The target is a bacterial protein of the pyridoxamine 5'-phosphate oxidase family, possibly one domain of a longer chain: MIIVEKAGELIAKSSEITLASINENGYPRICVLSKTKSEGIRKLWVSTGTNSVKVRHFIENPKASACICIDGNSITLLGRVSIMQDPIIKKEMWLDWFINHYSGGIDDPNYCILEFETIEATLWIDGEFVTVGGDQI
The binder is a nanobody of 112 residues, numbered here straight along its chain, and its starting sequence was: EVQLVESGGGLVQAGGSLRLSCVASGINIKYEQFAWYRQPPGNERDWVATIVGDITAYADSVKGRFTVSRDNAKNTLYLQMNSLEPEDTATYYCWDTNRDIWGQGTLVTVSS

In silico complex, binder last:
């Protein structure tokens, strides 16, 4: 679908996403994270600290939502989050400025990559409004 | 193709122990995120434990009694269940969170 391709391009332009996790009491908790990579609307990768509150939430409950707002457009994603431990993937996602946050480099135990996989997307793009899931993702 | 097969369930008396296994095929488990869930009869699946890399976490109801581990050489995940209670009666599932793949489950029945 053309709107889904456009949404993927808009996500690719964004350096940050808003990500929601579910806390121990069932409440959503929202934070902004640096996006390191995306593949259409299907998958997004973000960096964060291993010991952060959101990582603790995702370990217990992988249900998540992400939102990207850019150029008057809105992309809302429902999905799940996994912690990426594969050193090949973590090396691929590393950005040079990360050394300022992870002084041990790629091997810093606090360097953590989260993978968001989309189950459903609601798109408001150029005046069009659609919800997609399944094979349309 | 990736498959997960649980085993080790059965009937055990309260206070007893069981070790569940989840054998993975078609995937290297070393870096994958896995969780154990359980479904008590007539209820929804509840989270039990998660393992990813060196990180482990447990539901409050099982802390101190259950231990999740893996053997990379056997490509197998384990759930060691000690001090079992009748409330632990459930079908236990392993789940590869990265790939959204579930095993078929293994039944644990704890009698008083």
């Amino acid at each position: 679908m053309i709107i889904v391709e456009k949404a993927g391009e808009l996500i690719a332009k964004s350096s940050e996403i808003t990500l929601a996790s579910i806390n121990e009491n069932g409440y959503p908790r929202i934070c902004v994270l640096s996006k390191t990579k995306s593949e259409g609307i299907r998958k997004l990768w973000v960096s964060t600290g291993t010991n952060s509150v959101k990582v603790r939430h995702f370990i217990e409950n992988p249900k998540a939502s992400a939102c990207i707002c850019i150029d008057g457009n809105s992309i809302t994603l429902l999905g799940r989050v996994s912690i990426m431990q594969d050193p090949i993937i973590k090396k691929e996602m590393w950005l040079d400025w990360f050394i300022n946050h992870y002084s041990g480099g790629i091997d810093d135990p606090n360097y953590c990559i989260l993978e968001f996989e989309t189950i459903e997307a609601t798109l408001w793009i150029d005046g069009e409004f659609v919800t997609v899931g399944g094979d349309q993702i | 193709e990736v498959q997960l097969v649980e085993s080790g369930g059965g009937l055990v008396q309260a206070g007893g122990s069981l070790r569940l296994s989840c054998v993975a095929s078609g995937i290297n488990i070393k870096y994958e995120q896995f969780a154990w869930y359980r479904q008590p009869p007539g209820n929804e699946r509840d989270w039990v434990a998660t393992i990813v890399g060196d990180i482990t976490a447990y539901a409050d109801s099982v802390k101190g009694r259950f231990t999740v581990s893996r053997d990379n050489a056997k490509n197998t995940l384990y759930l060691q269940m000690n001090s079992l209670e009748p409330e632990d009666t459930a079908t236990y599932y392993c789940w590869d969170t990265n790939r959204d793949i579930w095993g078929q489950g293994t039944l644990v029945t704890v009698s008083s």

The nanobody sat on a patch of the target where a helix carrying Ile59 and Glu60 lies near a strand carrying Arg80, Ser82 and Ile83, with a loop at Gln85 and Asp86 leading into Pro87. The patch is mixed: greasy at Ile59, Pro62, Ile83 and Pro87, charged at Glu60, Arg80 and Asp86. In the starting model, binder Tyr31 lay against Gln85, Asp86 and Pro87, while the Gln33 side chain hydrogen-bonded to the backbone of Ile83. From the second binding loop (CDR2), Thr50 and Ile55 met Ile59, and Val52 met Ile83 and Gln85. From the third (CDR3), Trp95 and Thr97 covered Pro62, and Asp100 formed a salt bridge with Arg80. The structures are models, and every effect on binding described here comes from a computed interface score, not from an experiment.

Trial 1 combined p.Thr50Gly + p.Gly53Leu + p.Thr97Asn, and predicted binding was improved. Gly50 gave up the Thr50 side chain's hydrogen bond to the backbone of Ile59, and the Asp100 salt bridge with Arg80 disappeared. In return, Leu53 covered Gln85, and the Asn97 side chain reached the backbone of Val81 while its own backbone kept the bond to Arg80. The added nonpolar surface of Leu53 may have helped, but the three replacements were not separated. All three entered the working design.

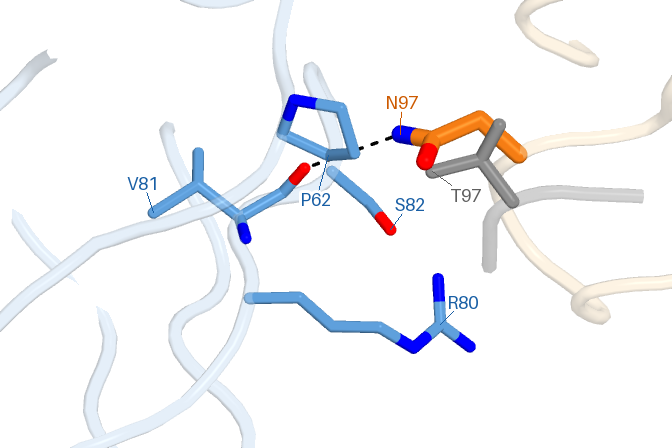
p.Thr97Asn, with the old side chain in gray, the new one in orange, and target residues Pro62, Arg80, Val81 and Ser82 in blue. Dashes in these pictures mark polar contacts in a single prediction; a bond that most other predictions lack is treated as absent in the text.

Trial 2 combined p.Tyr31Arg + p.Gly50Ser + p.Asp100Trp, and predicted affinity decreased sharply. Tyr31 had been resting on Gln85, Asp86 and Pro87, whereas Gly50 and Asp100 made only slight contact with Ile59 and Arg80. The model could not place any of the three new side chains reliably, so the contacts do not explain the loss. The working design was kept.

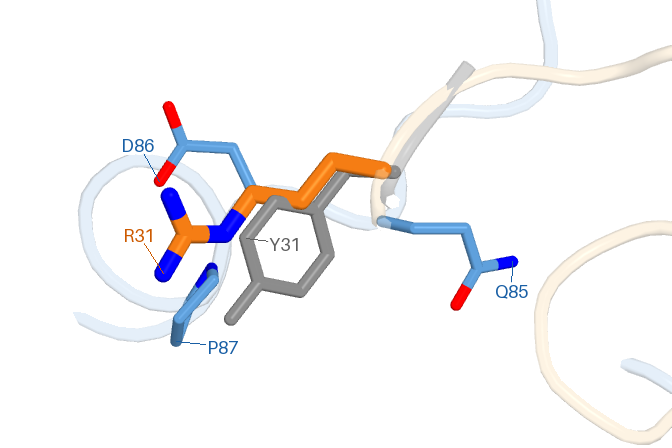
p.Tyr31Arg, shown with target residues Gln85, Asp86 and Pro87.

Trial 3 brought p.Tyr31Asp + p.Gln33Thr + p.Val52Leu, which together were predicted to impair binding. Asp31 kept only a light touch on Gln85 and Pro87, and Thr33 lost the Gln33 side chain's hydrogen bonds to the backbones of Phe58 and Ile83. Leu52 did gain contact with Ile59 while holding Ile83. A likely reason is that small or acidic side chains could not replace the broad ring of Tyr31 and the reach of Gln33. None of the three was carried forward.

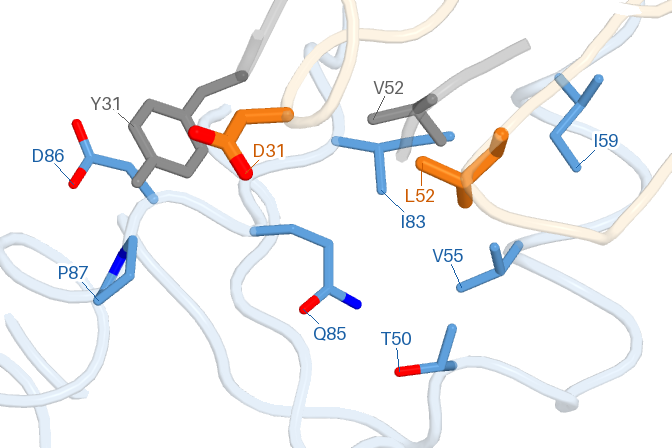
p.Val52Leu and p.Tyr31Asp, shown with target residues Thr50, Val55, Ile59, Ile83, Gln85, Asp86 and Pro87.

Trial 4 paired p.Tyr31Gly + p.Trp95Tyr, and the design was predicted to bind worse. Gly31 formed a backbone-to-backbone hydrogen bond with Gln85 but had no side chain to cover Asp86 and Pro87. Tyr95 exchanged the contact of Trp95 with Pro62 for a hydrogen bond to Arg80, and Asn97 lost its bonds to Arg80 and Val81. The loss of aromatic surface probably contributed, though the shares of the two replacements are unknown. The working design stayed as it was.

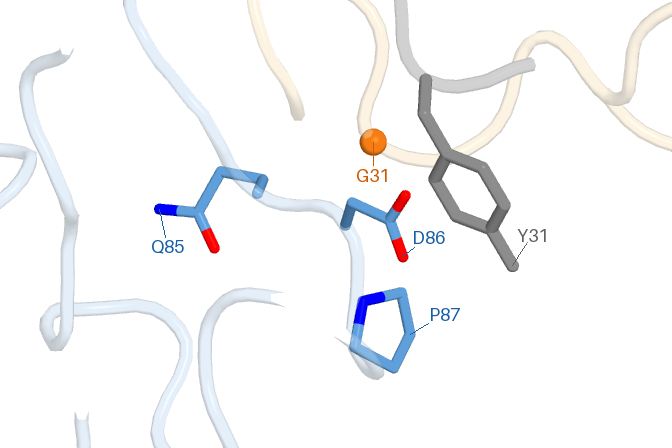
p.Tyr31Gly, shown with target residues Gln85, Asp86 and Pro87.

Trial 5 made the single replacement p.Asp100Asn, and the predicted effect was positive. Asp100 had been only grazing Arg80, and Asn100 settled against it more fully. Losing the negative charge beside an arginine might look costly, but here the neutral amide seems to have been the better neighbor. Asn100 joined the working design.

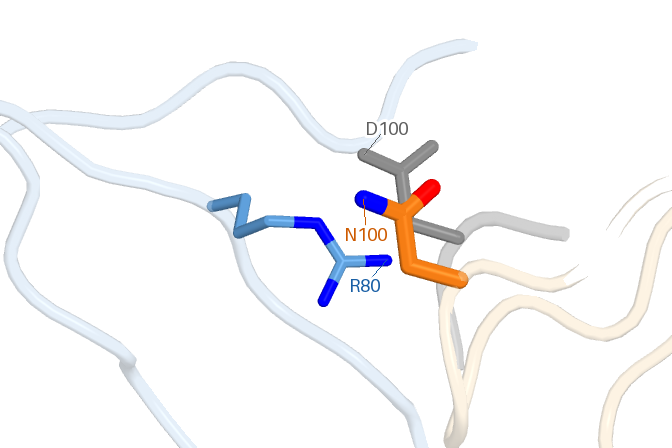
p.Asp100Asn, shown with target residue Arg80.

Trial 6 tested p.Asn97Val alone, and it was predicted to improve binding. Valine could not make the side-chain hydrogen bonds that Asn97 had made to Arg80 and to the backbone of Val81. Its backbone kept the bond to Arg80, and its side chain still met Ser82. Nearby, Asn98 gained a hydrogen bond to Ser82, while Gln33 lost its bond to the backbone of Phe58. A nonpolar side chain may simply suit this spot better than a polar one. Val97 was carried forward.

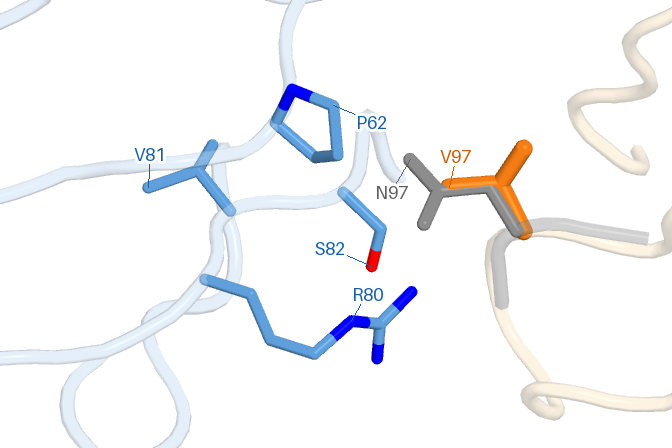
p.Asn97Val, shown with target residues Pro62, Arg80, Val81 and Ser82.

Trial 7 combined p.Gly50Asp + p.Leu53Phe, and predicted binding was greatly reduced. Gly50 had barely met Ile59, and Leu53 had covered Gln85. Neither new side chain could be positioned with confidence. A charged group facing nonpolar Ile59 is a plausible problem, but the pair was not separated. Both replacements were dropped.

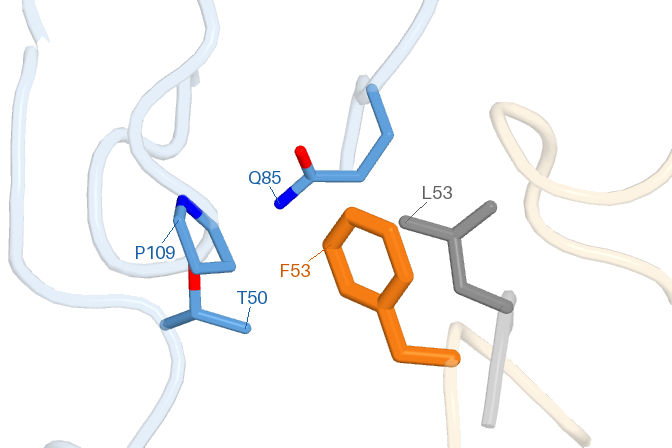
p.Leu53Phe, shown with target residues Thr50, Gln85 and Pro109.

Trial 8 changed the same loop position by itself, with p.Leu53Pro, and the predicted effect was strongly negative. Pro53 still lay against Gln85, and Ile55 even gained contact with Thr50 of the target, so the contacts do not account for the result. Proline's rigid ring may have suited the loop poorly. Leu53 remained.

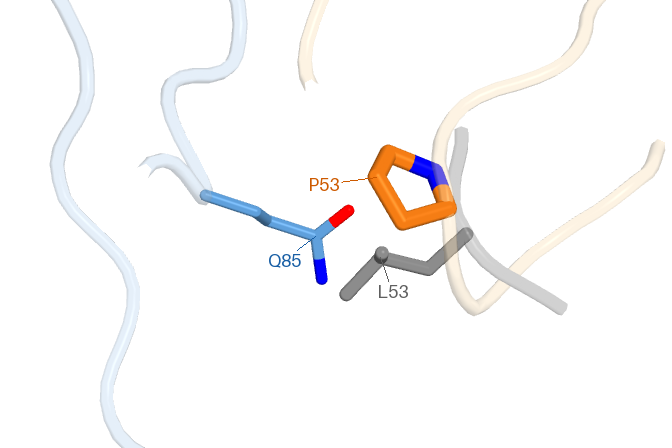
p.Leu53Pro, shown with target residue Gln85.

Trial 9 joined p.Gly50Asp + p.Val52Ile, and the design was predicted to bind far worse. Val52 had been covering Ile83 and Gln85, and isoleucine is only slightly larger. The new positions of both side chains were uncertain, so the contacts cannot show which replacement did the damage. The working design did not change.

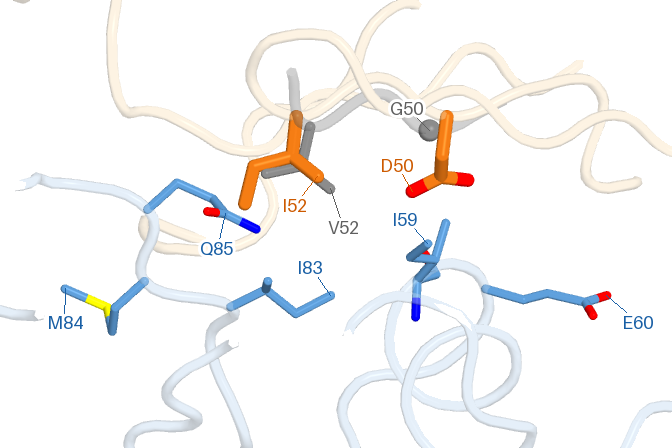
p.Val52Ile and p.Gly50Asp, shown with target residues Ile59, Glu60, Ile83, Met84 and Gln85.

Trial 10 combined p.Gly50Val + p.Asn98Ser + p.Asn100Ile, and predicted affinity fell steeply. Before the change, the Asn98 side chain hydrogen-bonded to Ser82 and to the backbone of Ile83, and Asn100 lay against Arg80. No dependable contacts could be assigned to the replacements. Serine's shorter side chain and isoleucine's lack of polar groups may have weakened those links, but the effects remain entangled. All three were set aside.

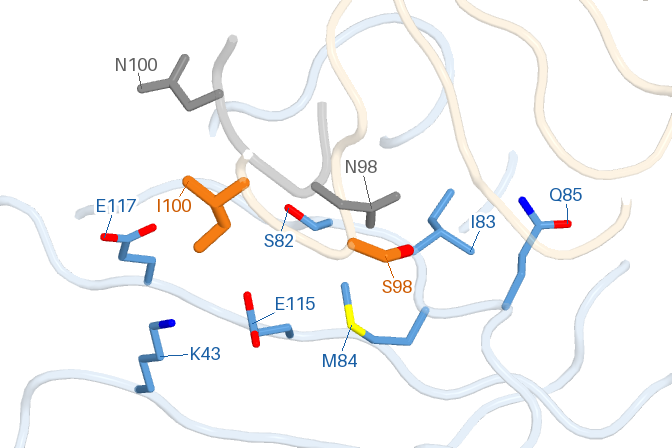
p.Asn98Ser and p.Asn100Ile, shown with target residues Lys43, Ser82, Ile83, Met84, Gln85, Glu115 and Glu117.

Trial 11 paired p.Ala57Phe + p.Asn100Asp, and predicted binding was improved. The nanobody shifted on the target. Phe57 now covered Val55, Arg56 and Ile59, where Ala57 had scarcely met Ile59. Tyr37 gained a hydrogen bond to the backbone of Glu60, Trp47 reached Arg56, and Val52 reached Thr50. Against this, Trp95 moved off Pro62, Val97 left Ser82, and Asp100 only skimmed Arg80. The large aromatic surface of Phe57 is the likeliest source of the gain, though the pair was tested together. Both replacements were kept, which returned position 100 to its original aspartate.

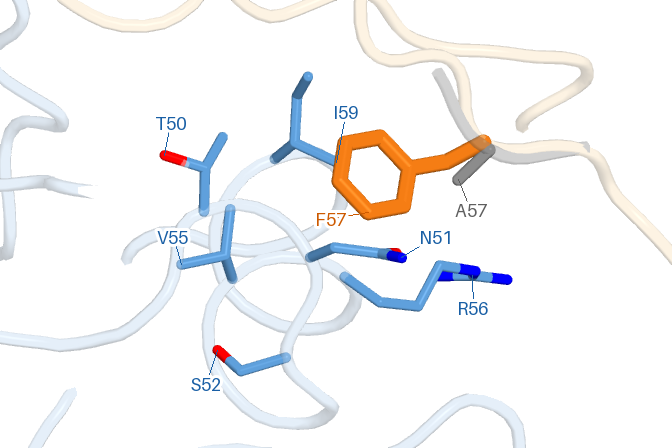
p.Ala57Phe, with the old binder laid onto the new pose, shown with target residues Thr50, Asn51, Ser52, Val55, Arg56 and Ile59.

Trial 12 combined p.Tyr31Glu + p.Trp95Ile + p.Asn98Arg, and together they were predicted to impair binding severely. In the working design Tyr31 covered Gln85, Asp86 and Pro87, Trp95 made light contact around Pro62, and Asn98 met Ser82 and the backbone of Ile83. The new side chains had no trustworthy placement. Glu31 would put a negative charge near Asp86, one possible cause among three. None was adopted.

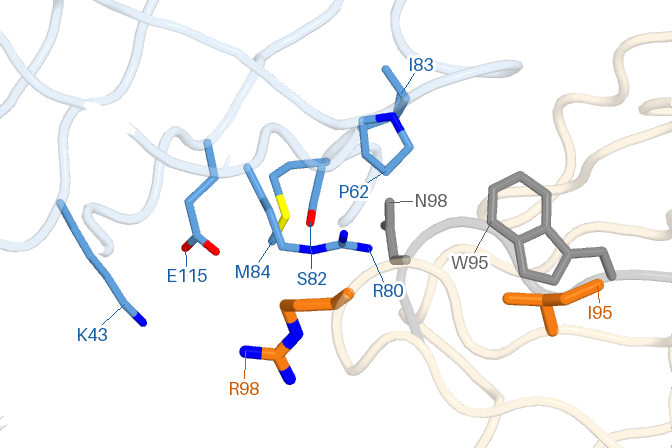
p.Asn98Arg and p.Trp95Ile, shown with target residues Lys43, Pro62, Arg80, Ser82, Ile83, Met84 and Glu115.

Trial 13 joined p.Leu53Arg + p.Phe57Trp + p.Val97Ile, and predicted binding was reduced. Arg53 kept the contacts with Gln85 and Pro109 and added a hydrogen bond to Gln85, but it also came close to Lys90 of the target. Trp57 touched the same residues as Phe57, and Ile97 lost the backbone hydrogen bond to Arg80. Repulsion between Arg53 and Lys90 may have contributed. The working design was retained.

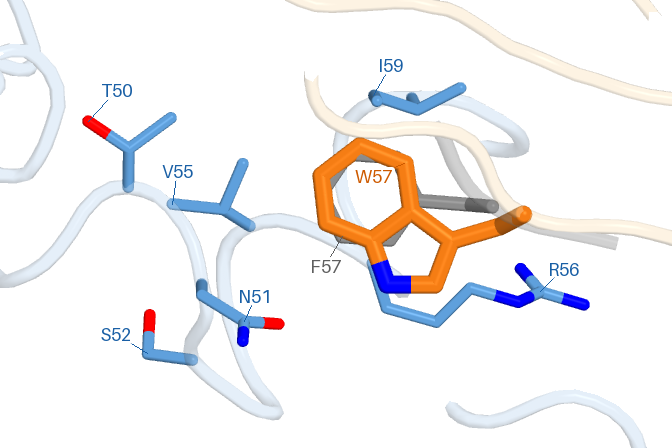
p.Phe57Trp, shown with target residues Thr50, Asn51, Ser52, Val55, Arg56 and Ile59.

Trial 14 made one replacement, p.Ile51Tyr, and predicted affinity decreased by a large margin. Both side chains only grazed Ile59, so the listed contacts give no explanation. Tyrosine's greater bulk may have disturbed its surroundings. Ile51 stayed.

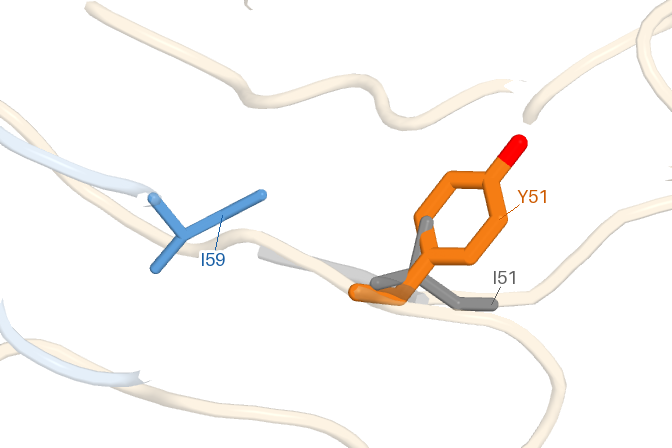
p.Ile51Tyr, shown with target residue Ile59.

Trial 15 tested p.Asn98Gly alone, and the design was predicted to bind much worse. Asn98 had rested on Ser82, with its side chain hydrogen-bonded to the backbone of Ile83. Glycine has no side chain to do either, which probably explains much of the loss, although its modelled position was uncertain. Asn98 was kept.

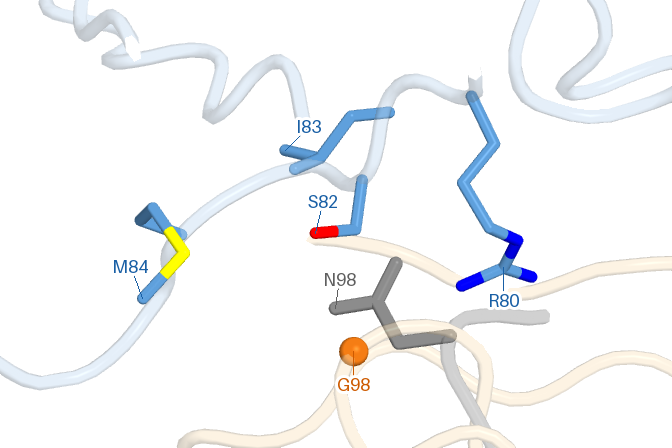
p.Asn98Gly, shown with target residues Arg80, Ser82, Ile83 and Met84.

Trial 16 tested p.Gly50Ser alone, and the predicted effect was strongly negative. Ser50 touched Ile59 as lightly as Gly50 had. Elsewhere, Trp47 lost Arg56, Val52 lost Thr50 and Leu53 lost Pro109, while Trp95 regained Pro62, Asn98 bonded to Ser82 and Asp100 met Arg80. Even a small polar side chain at position 50 may therefore have disfavored the working arrangement. Gly50 was retained.

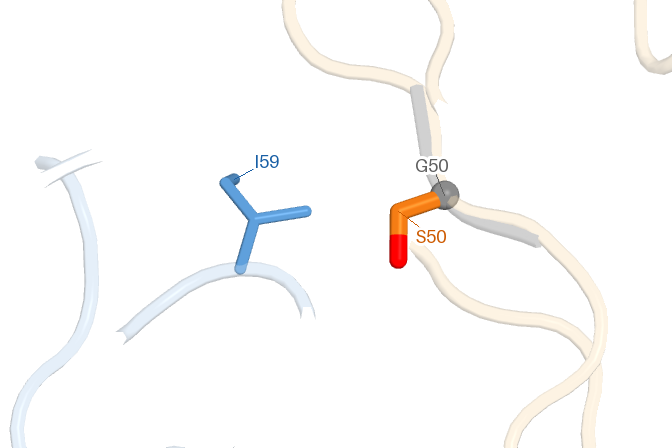
p.Gly50Ser, with the old binder laid onto the new pose, shown with target residue Ile59.

The best design overall was thus the one reached in trial 11. It differed from the start by p.Thr50Gly + p.Gly53Leu + p.Ala57Phe + p.Thr97Val, and its predicted binding was far better than that of the starting nanobody.

Its sequence was: EVQLVESGGGLVQAGGSLRLSCVASGINIKYEQFAWYRQPPGNERDWVAGIVLDITFYADSVKGRFTVSRDNAKNTLYLQMNSLEPEDTATYYCWDVNRDIWGQGTLVTVSS

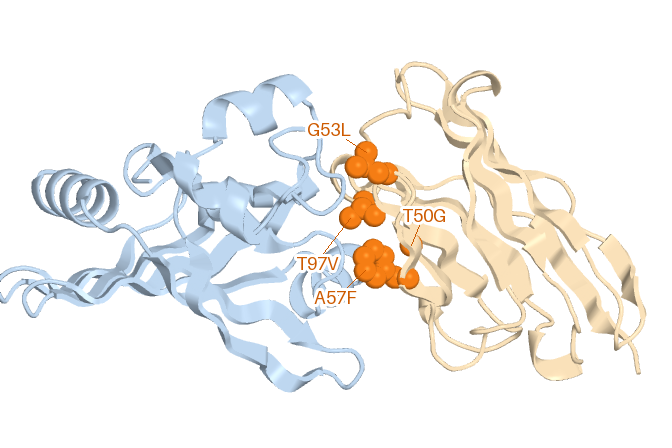
The whole final complex, with the target in pale blue, the binder in pale orange, and the side chains that differ from the start as orange spheres.

For this target, the predictions favored a broad, mostly nonpolar CDR2 surface and a CDR3 that kept a few precise polar contacts. Position 57 appeared to want a large aromatic side chain over Val55, Arg56 and Ile59. Phenylalanine served there, while tryptophan was tried only in a losing combination. Leucine suited position 53, beside Gln85 and Pro109. Proline there was clearly unfavorable, and phenylalanine and arginine failed only in company. Position 50 favored glycine: serine alone was costly, and aspartate and valine appeared only in combinations that lost heavily.

In CDR3, asparagine at 98 is worth keeping for Ser82 and the backbone of Ile83, since glycine alone was costly. Valine at 97 was predicted to beat asparagine. Position 100 is less settled: asparagine beat aspartate in one setting, yet aspartate returned alongside the gain with Phe57. Tyrosine at 31 looks valuable against Gln85, Asp86 and Pro87, because every combination that removed it lost, though it was never tested alone. The same caution applies to Gln33, Val52 and Trp95. Ile51 is best left alone, as tyrosine there was strongly disfavored. The predictions advise against side chains at position 50, proline at 53, and the loss of Asn98, and they give reason for caution about placing positive charge near Lys90.